The target is a DUF4840 domain-containing protein from Bacteroidota.

Target sequence: MKKILVLNLVLFIFLTACKKDDDTPITINTTLSATEQFNLFPTSDTGTSSFTKSFDIDLSNADTQAYINQIESIDITAITYKLSDFSGDITGTISGSIMYNDMLLTTFEDLVVSEAAADGTVFEIITPETFSAIEESLNTSENATITIDFTAENPNDMMNFNITLGINVSIVTNTI

Starting minibinder sequence: HEEEEEEEEEYQRLQELFDIIYSAVMDLLEAIFEAFGISPAARKRIKKAIQDFFRDLFRIIRRERFPPLIQ

Structure prediction before any mutation:
Amino acid sequence: MKKILVLNLVLFIFLTACKKDDDTPITINTTLSATEQFNLFPTSDTGTSSFTKSFDIDLSNADTQAYINQIESIDITAITYKLSDFSGDITGTISGSIMYNDMLLTTFEDLVVSEAAADGTVFEIITPETFSAIEESLNTSENATITIDFTAENPNDMMNFNITLGINVSIVTNTI
Amino acid sequence: HEEEEEEEEEYQRLQELFDIIYSAVMDLLEAIFEAFGISPAARKRIKKAIQDFFRDLFRIIRRERFPPLIQ
Repeated sequence: MKKILVLNLVLFIFLTACKKDDDTPITINTTLSATEQFNLFPTSDTGTSSFTKSFDIDLSNADTQAYINQIESIDITAITYKLSDFSGDITGTISGSIMYNDMLLTTFEDLVVSEAAADGTVFEIITPETFSAIEESLNTSENATITIDFTAENPNDMMNFNITLGINVSIVTNTI
Repeated sequence: HEEEEEEEEEYQRLQELFDIIYSAVMDLLEAIFEAFGISPAARKRIKKAIQDFFRDLFRIIRRERFPPLIQ
């Protein structure tokens, strides 16, 4: 009887020690991002051009890659977009939307690309009702595809720029 | 308005073709810049020259396909 109790206690201590060491979660706060380049040729004085581009945003980055198989939860706090690396028609504008599948994330209207890129403006999208579907895609596929669809007006020159989409996440890992 | 929509669709196809070609040229150019250690100032000037060439070429082809309205 005493030998059985000591064995069970030792086994319980080992299980508790392993569980205690393995139960210390790490929280990772990072941005998952993808960048797409746009090279828009001049529009006519009265015409517009339409563009659609998909952004494949991977769960894996320098901060998360070591923990991919240990993720317990993913919490999206914001989705962002930023314009950069502008050249061309300083008067050029874009108007459109950002979508996840059939869900509208945001719209923009008459966005002056040269100014947004030069200022380095980070636009935030906080639509909690859409985040759960994107979180599920990140969990199940380690990826989320977000689509931008816009029209452009750049009659004076080319308009070249990058758009970077970002998903700001708080990731809780388990240490198993 | 159908004729205008057809012109916009053909214009969109021309833009898409040019984007493919332009992107490929610019990617090649970046590889050359890295291989030969081209200075940032020279890279900017060369990129501008290439951009101006493709802009002008696009406008020439567009004018042949879709003659401009009176300025």

All structures here are computer models, and the effects on binding are predicted from them rather than measured.

The first design carries Tyr11Asp/Gln15Glu/Asp19Asn, all in the binder's first helix. Tyr11 hydrogen-bonds to the target backbone at Pro42 and Thr43, Gln15 to the backbone at Asn39 and Phe41, and Asp19 to target Asn39. The design comes out far behind the starting sequence in the prediction, with no reliable placement on the target. Two new carboxylates may be poor partners for backbone carbonyls, since they cannot donate hydrogen bonds.

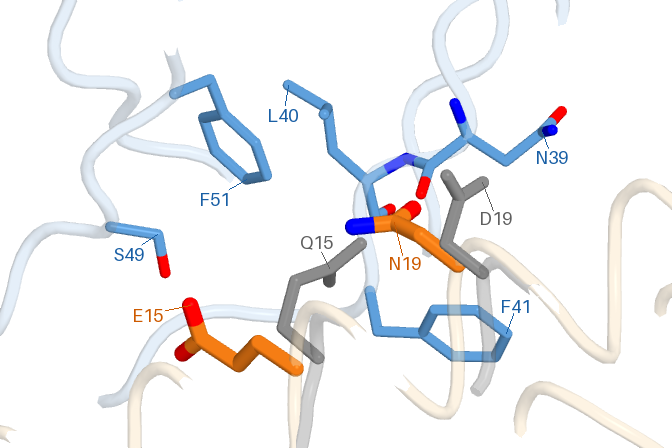
Gln15Glu/Asp19Asn overlaid on the starting pose near target Asn39, Phe41 and Phe51, with old side chains gray, new ones orange and target residues blue. Here and below, any dashes link polar atoms that lie close in one sampled model; a bond that most other predictions lack is treated as absent in the text.

Gln15Val/Phe18His/Arg59Leu also begins from the starting sequence. Binder Gln15 and Phe18 lie against target Phe41, while Arg59, in the second helix, bonds to the target backbone at Pro155 and Asn156. The prediction puts this design far behind. Its position is uncertain, but lost hydrogen bonds and a more polar ring beside Phe41 could both contribute.

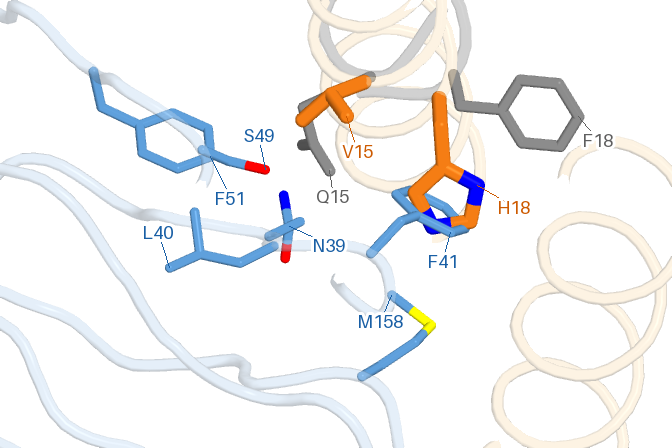
Gln15Val/Phe18His overlaid on the starting pose near target Leu40, Phe41 and Phe51.

Asp19Ile replaces a first-helix residue that hydrogen-bonds to target Asn39. It comes out ahead in the prediction and becomes the parent sequence. Ile19 rests against target Phe41 and Phe51, whose rings probably suit a hydrocarbon better than a charge. The binder also shifts: its Glu8 and Tyr11 reach target Ser44, Gln12 moves its backbone bond from target Ser50 to Thr48, and Gln15 loses its bond to target Asn39.

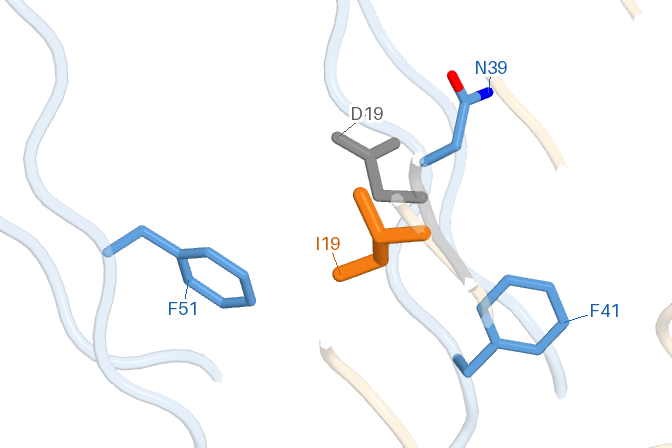
Asp19Ile with target Asn39, Phe41 and Phe51.

Phe18Ile/Phe58Ile changes one ring on each helix. Both touch target Phe41, and Phe58 also meets target Pro42. The pair falls far behind the parent sequence in the prediction, and no dependable pose emerges. Isoleucine is still hydrophobic, so the size or flatness of one or both rings may matter.

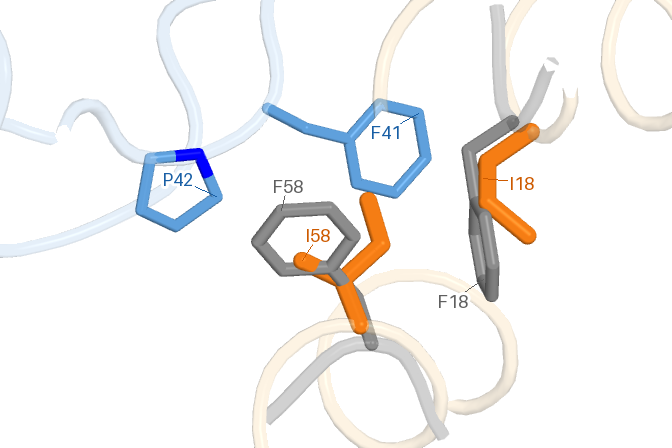
Phe18Ile/Phe58Ile overlaid on the parent pose beside target Phe41 and Pro42.

Gln51Arg alters a second-helix residue that lies against target Met158 and hydrogen-bonds to Asn160. In the prediction it lands far behind. The binder cannot be placed with confidence, so contacts offer no explanation, though a long, charged side chain may fit poorly beside the methionine.

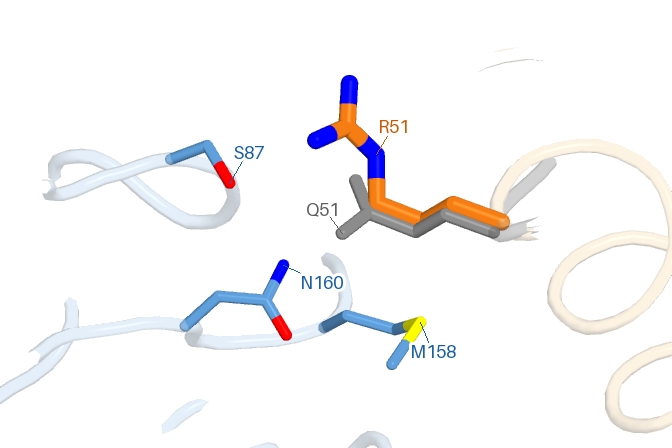
Gln51Arg overlaid on the parent pose near target Ser87, Met158 and Asn160.

In Tyr22Ser/Phe58Leu, the original first-helix tyrosine covers target Asn39 and Phe41, and the phenylalanine covers Phe41 and Pro42. This design comes out far behind in the prediction. It has no settled pose, plausibly because the smaller side chains leave target Phe41 poorly enclosed.

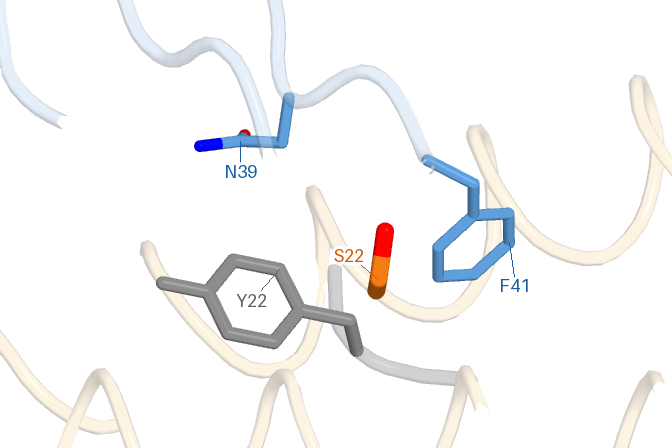
Tyr22Ser with target Asn39 and Phe41.

Tyr22Lys/Phe58Arg replaces the same two neighbors of target Phe41 with basic residues. The prediction leaves it far behind, without a trustworthy pose. These side chains are long, but their charged ends are probably unsuited to a nonpolar patch.

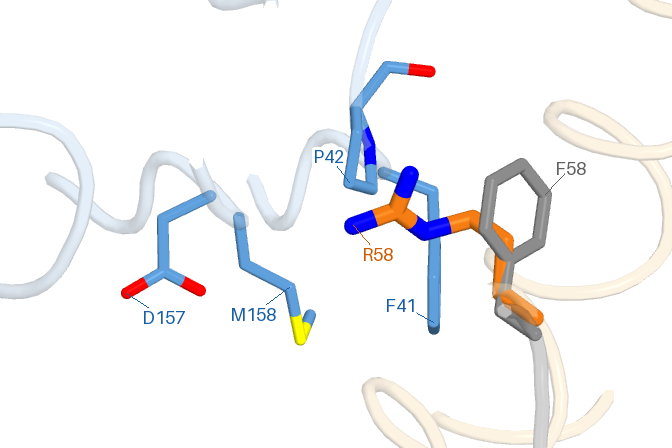
Phe58Arg overlaid on the parent pose near target Phe41, Pro42, Asp157 and Met158.

Phe18Val changes a single first-helix contact with target Phe41. It comes out far behind in the prediction, and its placement is unclear. This isolates binder position 18 as sensitive, likely because valine is too short to replace the contact between rings and is less favorable in a helix.

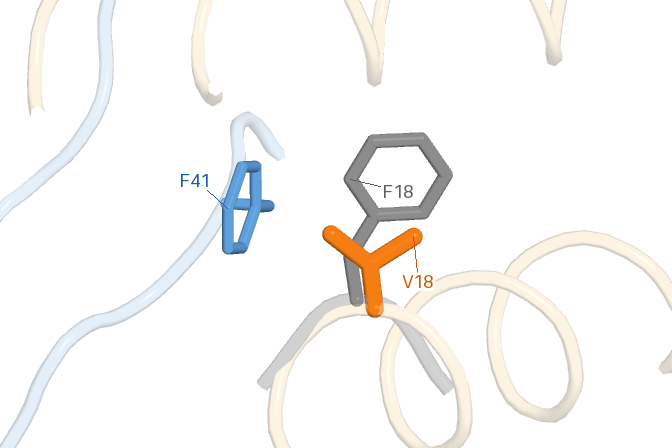
Phe18Val overlaid on the parent pose beside target Phe41.

Gln15Arg/Gln51Arg/Phe58Tyr spans both helices. In the parent sequence, Gln15 bonds to target Ser49 and the backbone of Phe41 and Pro42, Gln51 meets target Met158 and Asn160, and Phe58 meets target Phe41 and Pro42. The design ends far behind in the prediction, with no reliable pose. Gln51Arg alone already does this, so little can be inferred about the other mutations.

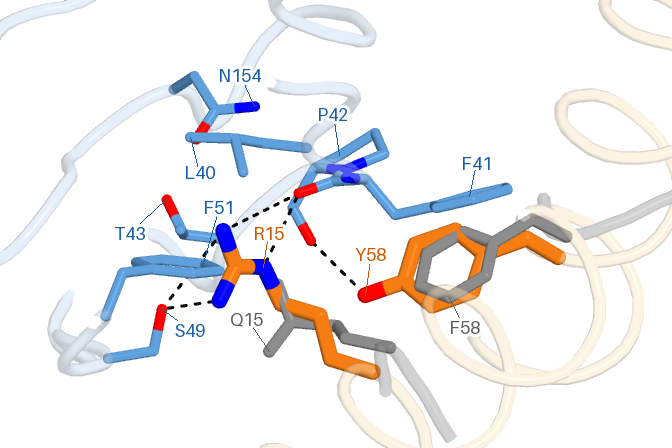
Gln15Arg/Phe58Tyr with target Phe41, Pro42, Thr43 and Ser49.

Glu8Gln/Gln15Glu moves a negative charge along the first helix. Glu8 hydrogen-bonds to target Ser44, and Gln15 to target Ser49 and the nearby backbone. The swap comes out far behind in the prediction and yields no convincing complex. One possible cause is that position 15 needs the hydrogen-bond donor of an amide, although the mutations are not separated here.

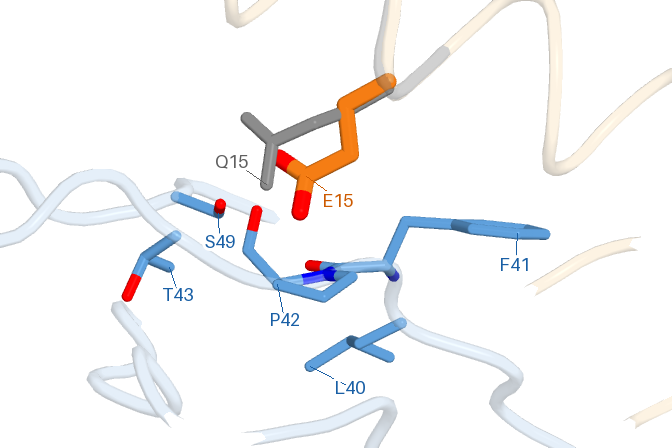
Gln15Glu overlaid on the parent pose near target Phe41, Pro42 and Ser49.

Gln51Tyr/Leu69Ile changes the binder's contact with target Met158 and Asn160, along with a tail residue that touches target Ser44 and bonds backbone to backbone with Asp45. The prediction puts it ahead, and both mutations join the parent sequence. Tyr51 keeps the Met158 contact and the Asn160 hydrogen bond while also lying against Asn160. Ile69 makes no lasting contact, and binder Arg59 and Gln71 lose bonds to target Asn156 and Asp45, respectively. Tyrosine's broad, uncharged ring and polar tip may explain the gain, but the tail mutation could contribute.

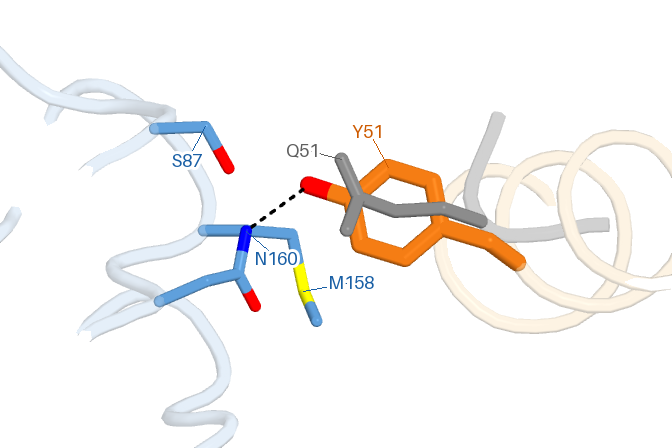
Gln51Tyr with target Ser87, Met158 and Asn160.

Gln15Pro/Tyr51Val/Arg55Tyr replaces the glutamine that bonds to the target backbone and two second-helix residues resting on target Met158. It drops far behind in the prediction, and the pose is unresolved. Proline probably disturbs the first helix, and valine cannot keep the side-chain bond to target Asn160.

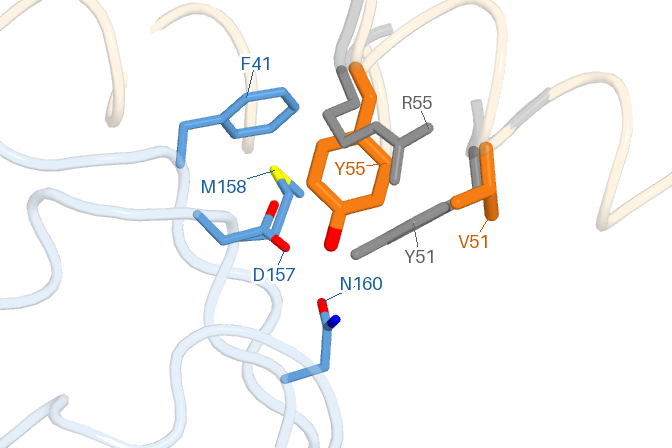
Tyr51Val/Arg55Tyr overlaid on the parent pose near target Asp157, Met158 and Asn160.

Of the binder residues changed in His1Asn/Glu8Gln/Ala41Glu, only Glu8 has a steady contact, its bond to target Ser44. The design comes out ahead in the prediction, and all three mutations are carried forward. Gln8 keeps that bond, adds others to target Ser49 and the Thr48 backbone, and rests on Gly47. Binder Gln12 moves from target Thr48 to Ser49 and Ser50. An amide that both donates and accepts hydrogen bonds seems suited to this loop. Binder Asn1 and Glu41 make no steady contact, though indirect effects remain possible.

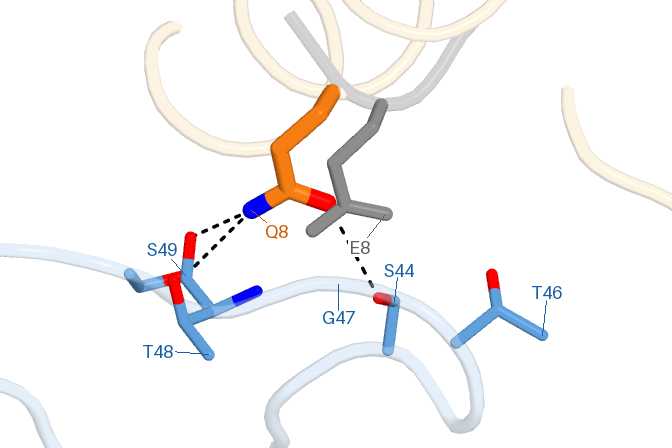
Glu8Gln with target Ser44, Gly47, Thr48 and Ser49.

Tyr51Arg/Phe58Tyr/Arg65Ile lies wholly in the second helix. Tyr51 meets target Met158 and Asn160, Phe58 meets target Phe41 and Pro42, and Arg65 has no stable partner. The prediction places the design far behind. Arg51 still touches Met158 but lacks the Asn160 bond, Tyr58 keeps the old ring's partners, and Ile65 stays free. Binder Gln8 and Tyr11 also lose contact with target Ser44. Arginine at 51 is a likely contributor, given its result alone.

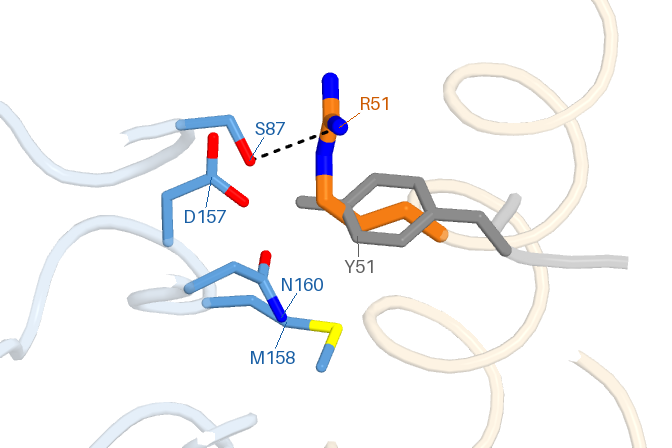
Tyr51Arg with target Ser87, Asp157, Met158 and Asn160.

Ile20Glu/Phe58Tyr/Phe66Leu changes the ring against target Phe41 and Pro42, plus two binder residues without lasting target contacts. It comes out far behind in the prediction. Tyr58 keeps both partners and Glu20 and Leu66 gain none, while Gln8 and Tyr11 again let go of target Ser44. Contacts at the mutated sites do not explain the result; the added hydroxyl or a change in the binder's own packing might.

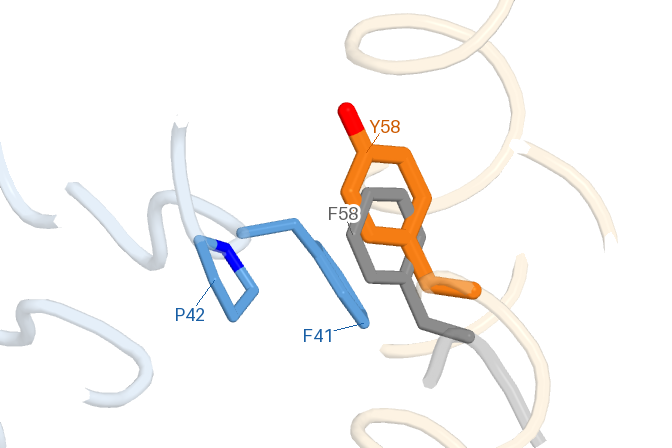
Phe58Tyr with target Phe41 and Pro42.

Ile19Ser replaces a side chain that now sits against target Leu40, Phe41 and Phe51. The design comes out behind in the prediction. Ser19 only grazes Phe41, and the contacts of binder Gln8, Tyr11 and Gln12 rearrange. With both aspartate and serine trailing isoleucine, this position appears to need nonpolar bulk.

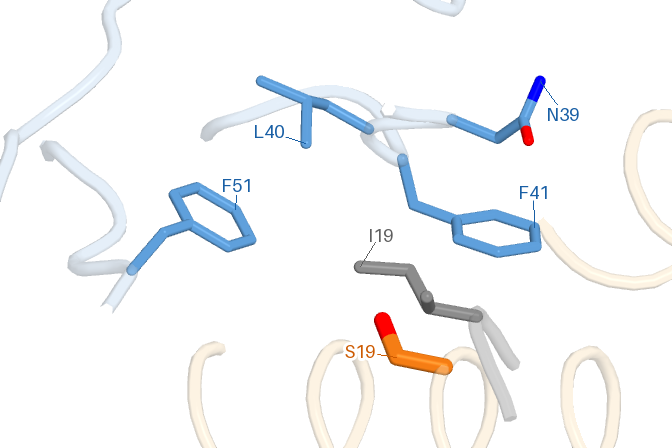
Ile19Ser with target Asn39, Leu40, Phe41 and Phe51.

Gln8Asn/Tyr11Gln/Phe18Met runs along the first helix. Gln8 engages the target between Ser44 and Ser49, Tyr11 bonds to the target's Pro42 backbone and lies on Thr43 and Ser44, and Phe18 touches target Phe41. In the prediction it falls far behind. Met18 still reaches Phe41, but Asn8 and Gln11 hold no steady contacts. The shorter amide and the missing ring probably loosen the modelled grip on the loop, though no mutation is isolated.

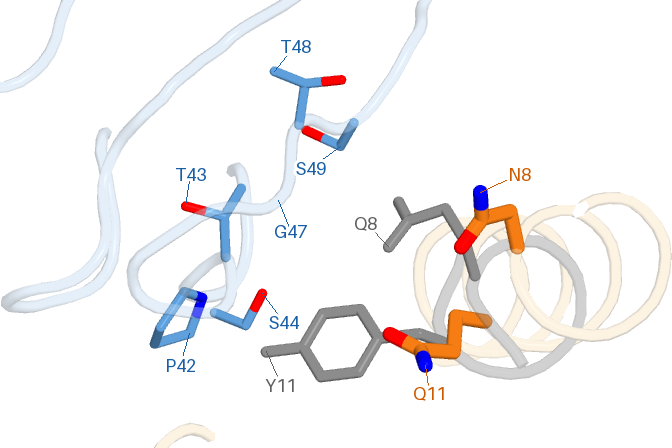
Gln8Asn/Tyr11Gln with target Pro42, Thr43, Ser44, Gly47, Thr48 and Ser49.

The best design overall carries His1Asn/Glu8Gln/Asp19Ile/Ala41Glu/Gln51Tyr/Leu69Ile. It comes out far ahead of the starting sequence in the prediction, with a confidently modelled interface.

Final sequence: NEEEEEEQEEYQRLQELFIIIYSAVMDLLEAIFEAFGISPEARKRIKKAIYDFFRDLFRIIRRERFPPIIQ

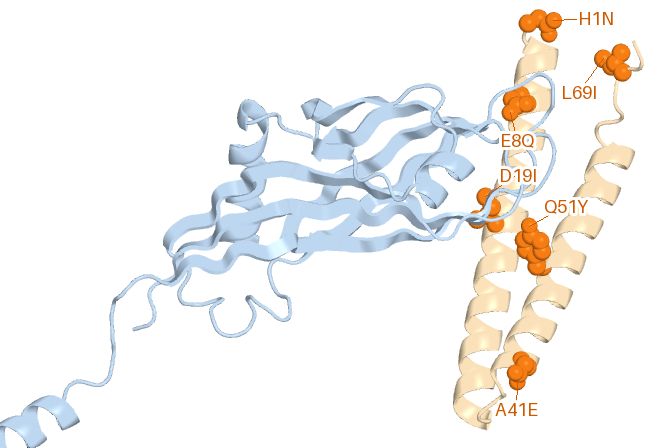
The final complex, with the target pale blue, the binder pale orange and side chains that differ from the start as orange spheres.

The predictions favor a binder that surrounds target Phe41 with large, mostly nonpolar side chains: Phe18, Ile19 and Tyr22 from the first helix, and Phe54 and Phe58 from the second. Single mutations support phenylalanine at 18 and isoleucine at 19, which also reaches target Leu40 and Phe51. The case for Tyr22 and Phe58 rests on combined mutations, and that for Phe54 on contacts alone.

Around this core, the predictions favor neutral hydrogen-bonding groups with enough reach. Binder Gln8, Tyr11, Gln12 and Gln15 follow the target from Phe41 to Ser50, and binder Tyr51 meets target Met158 and Asn160. Beside it, binder Arg55 rests on Met158 and Arg59 forms a salt bridge with target Asp157. The clearest things to avoid are valine at 18, a small polar or acidic residue at 19, and arginine at 51. Designs that replace Gln15, Tyr11, Tyr22 or Phe58, even with tyrosine at 58, are all predicted to fare much worse, though always in company with other mutations.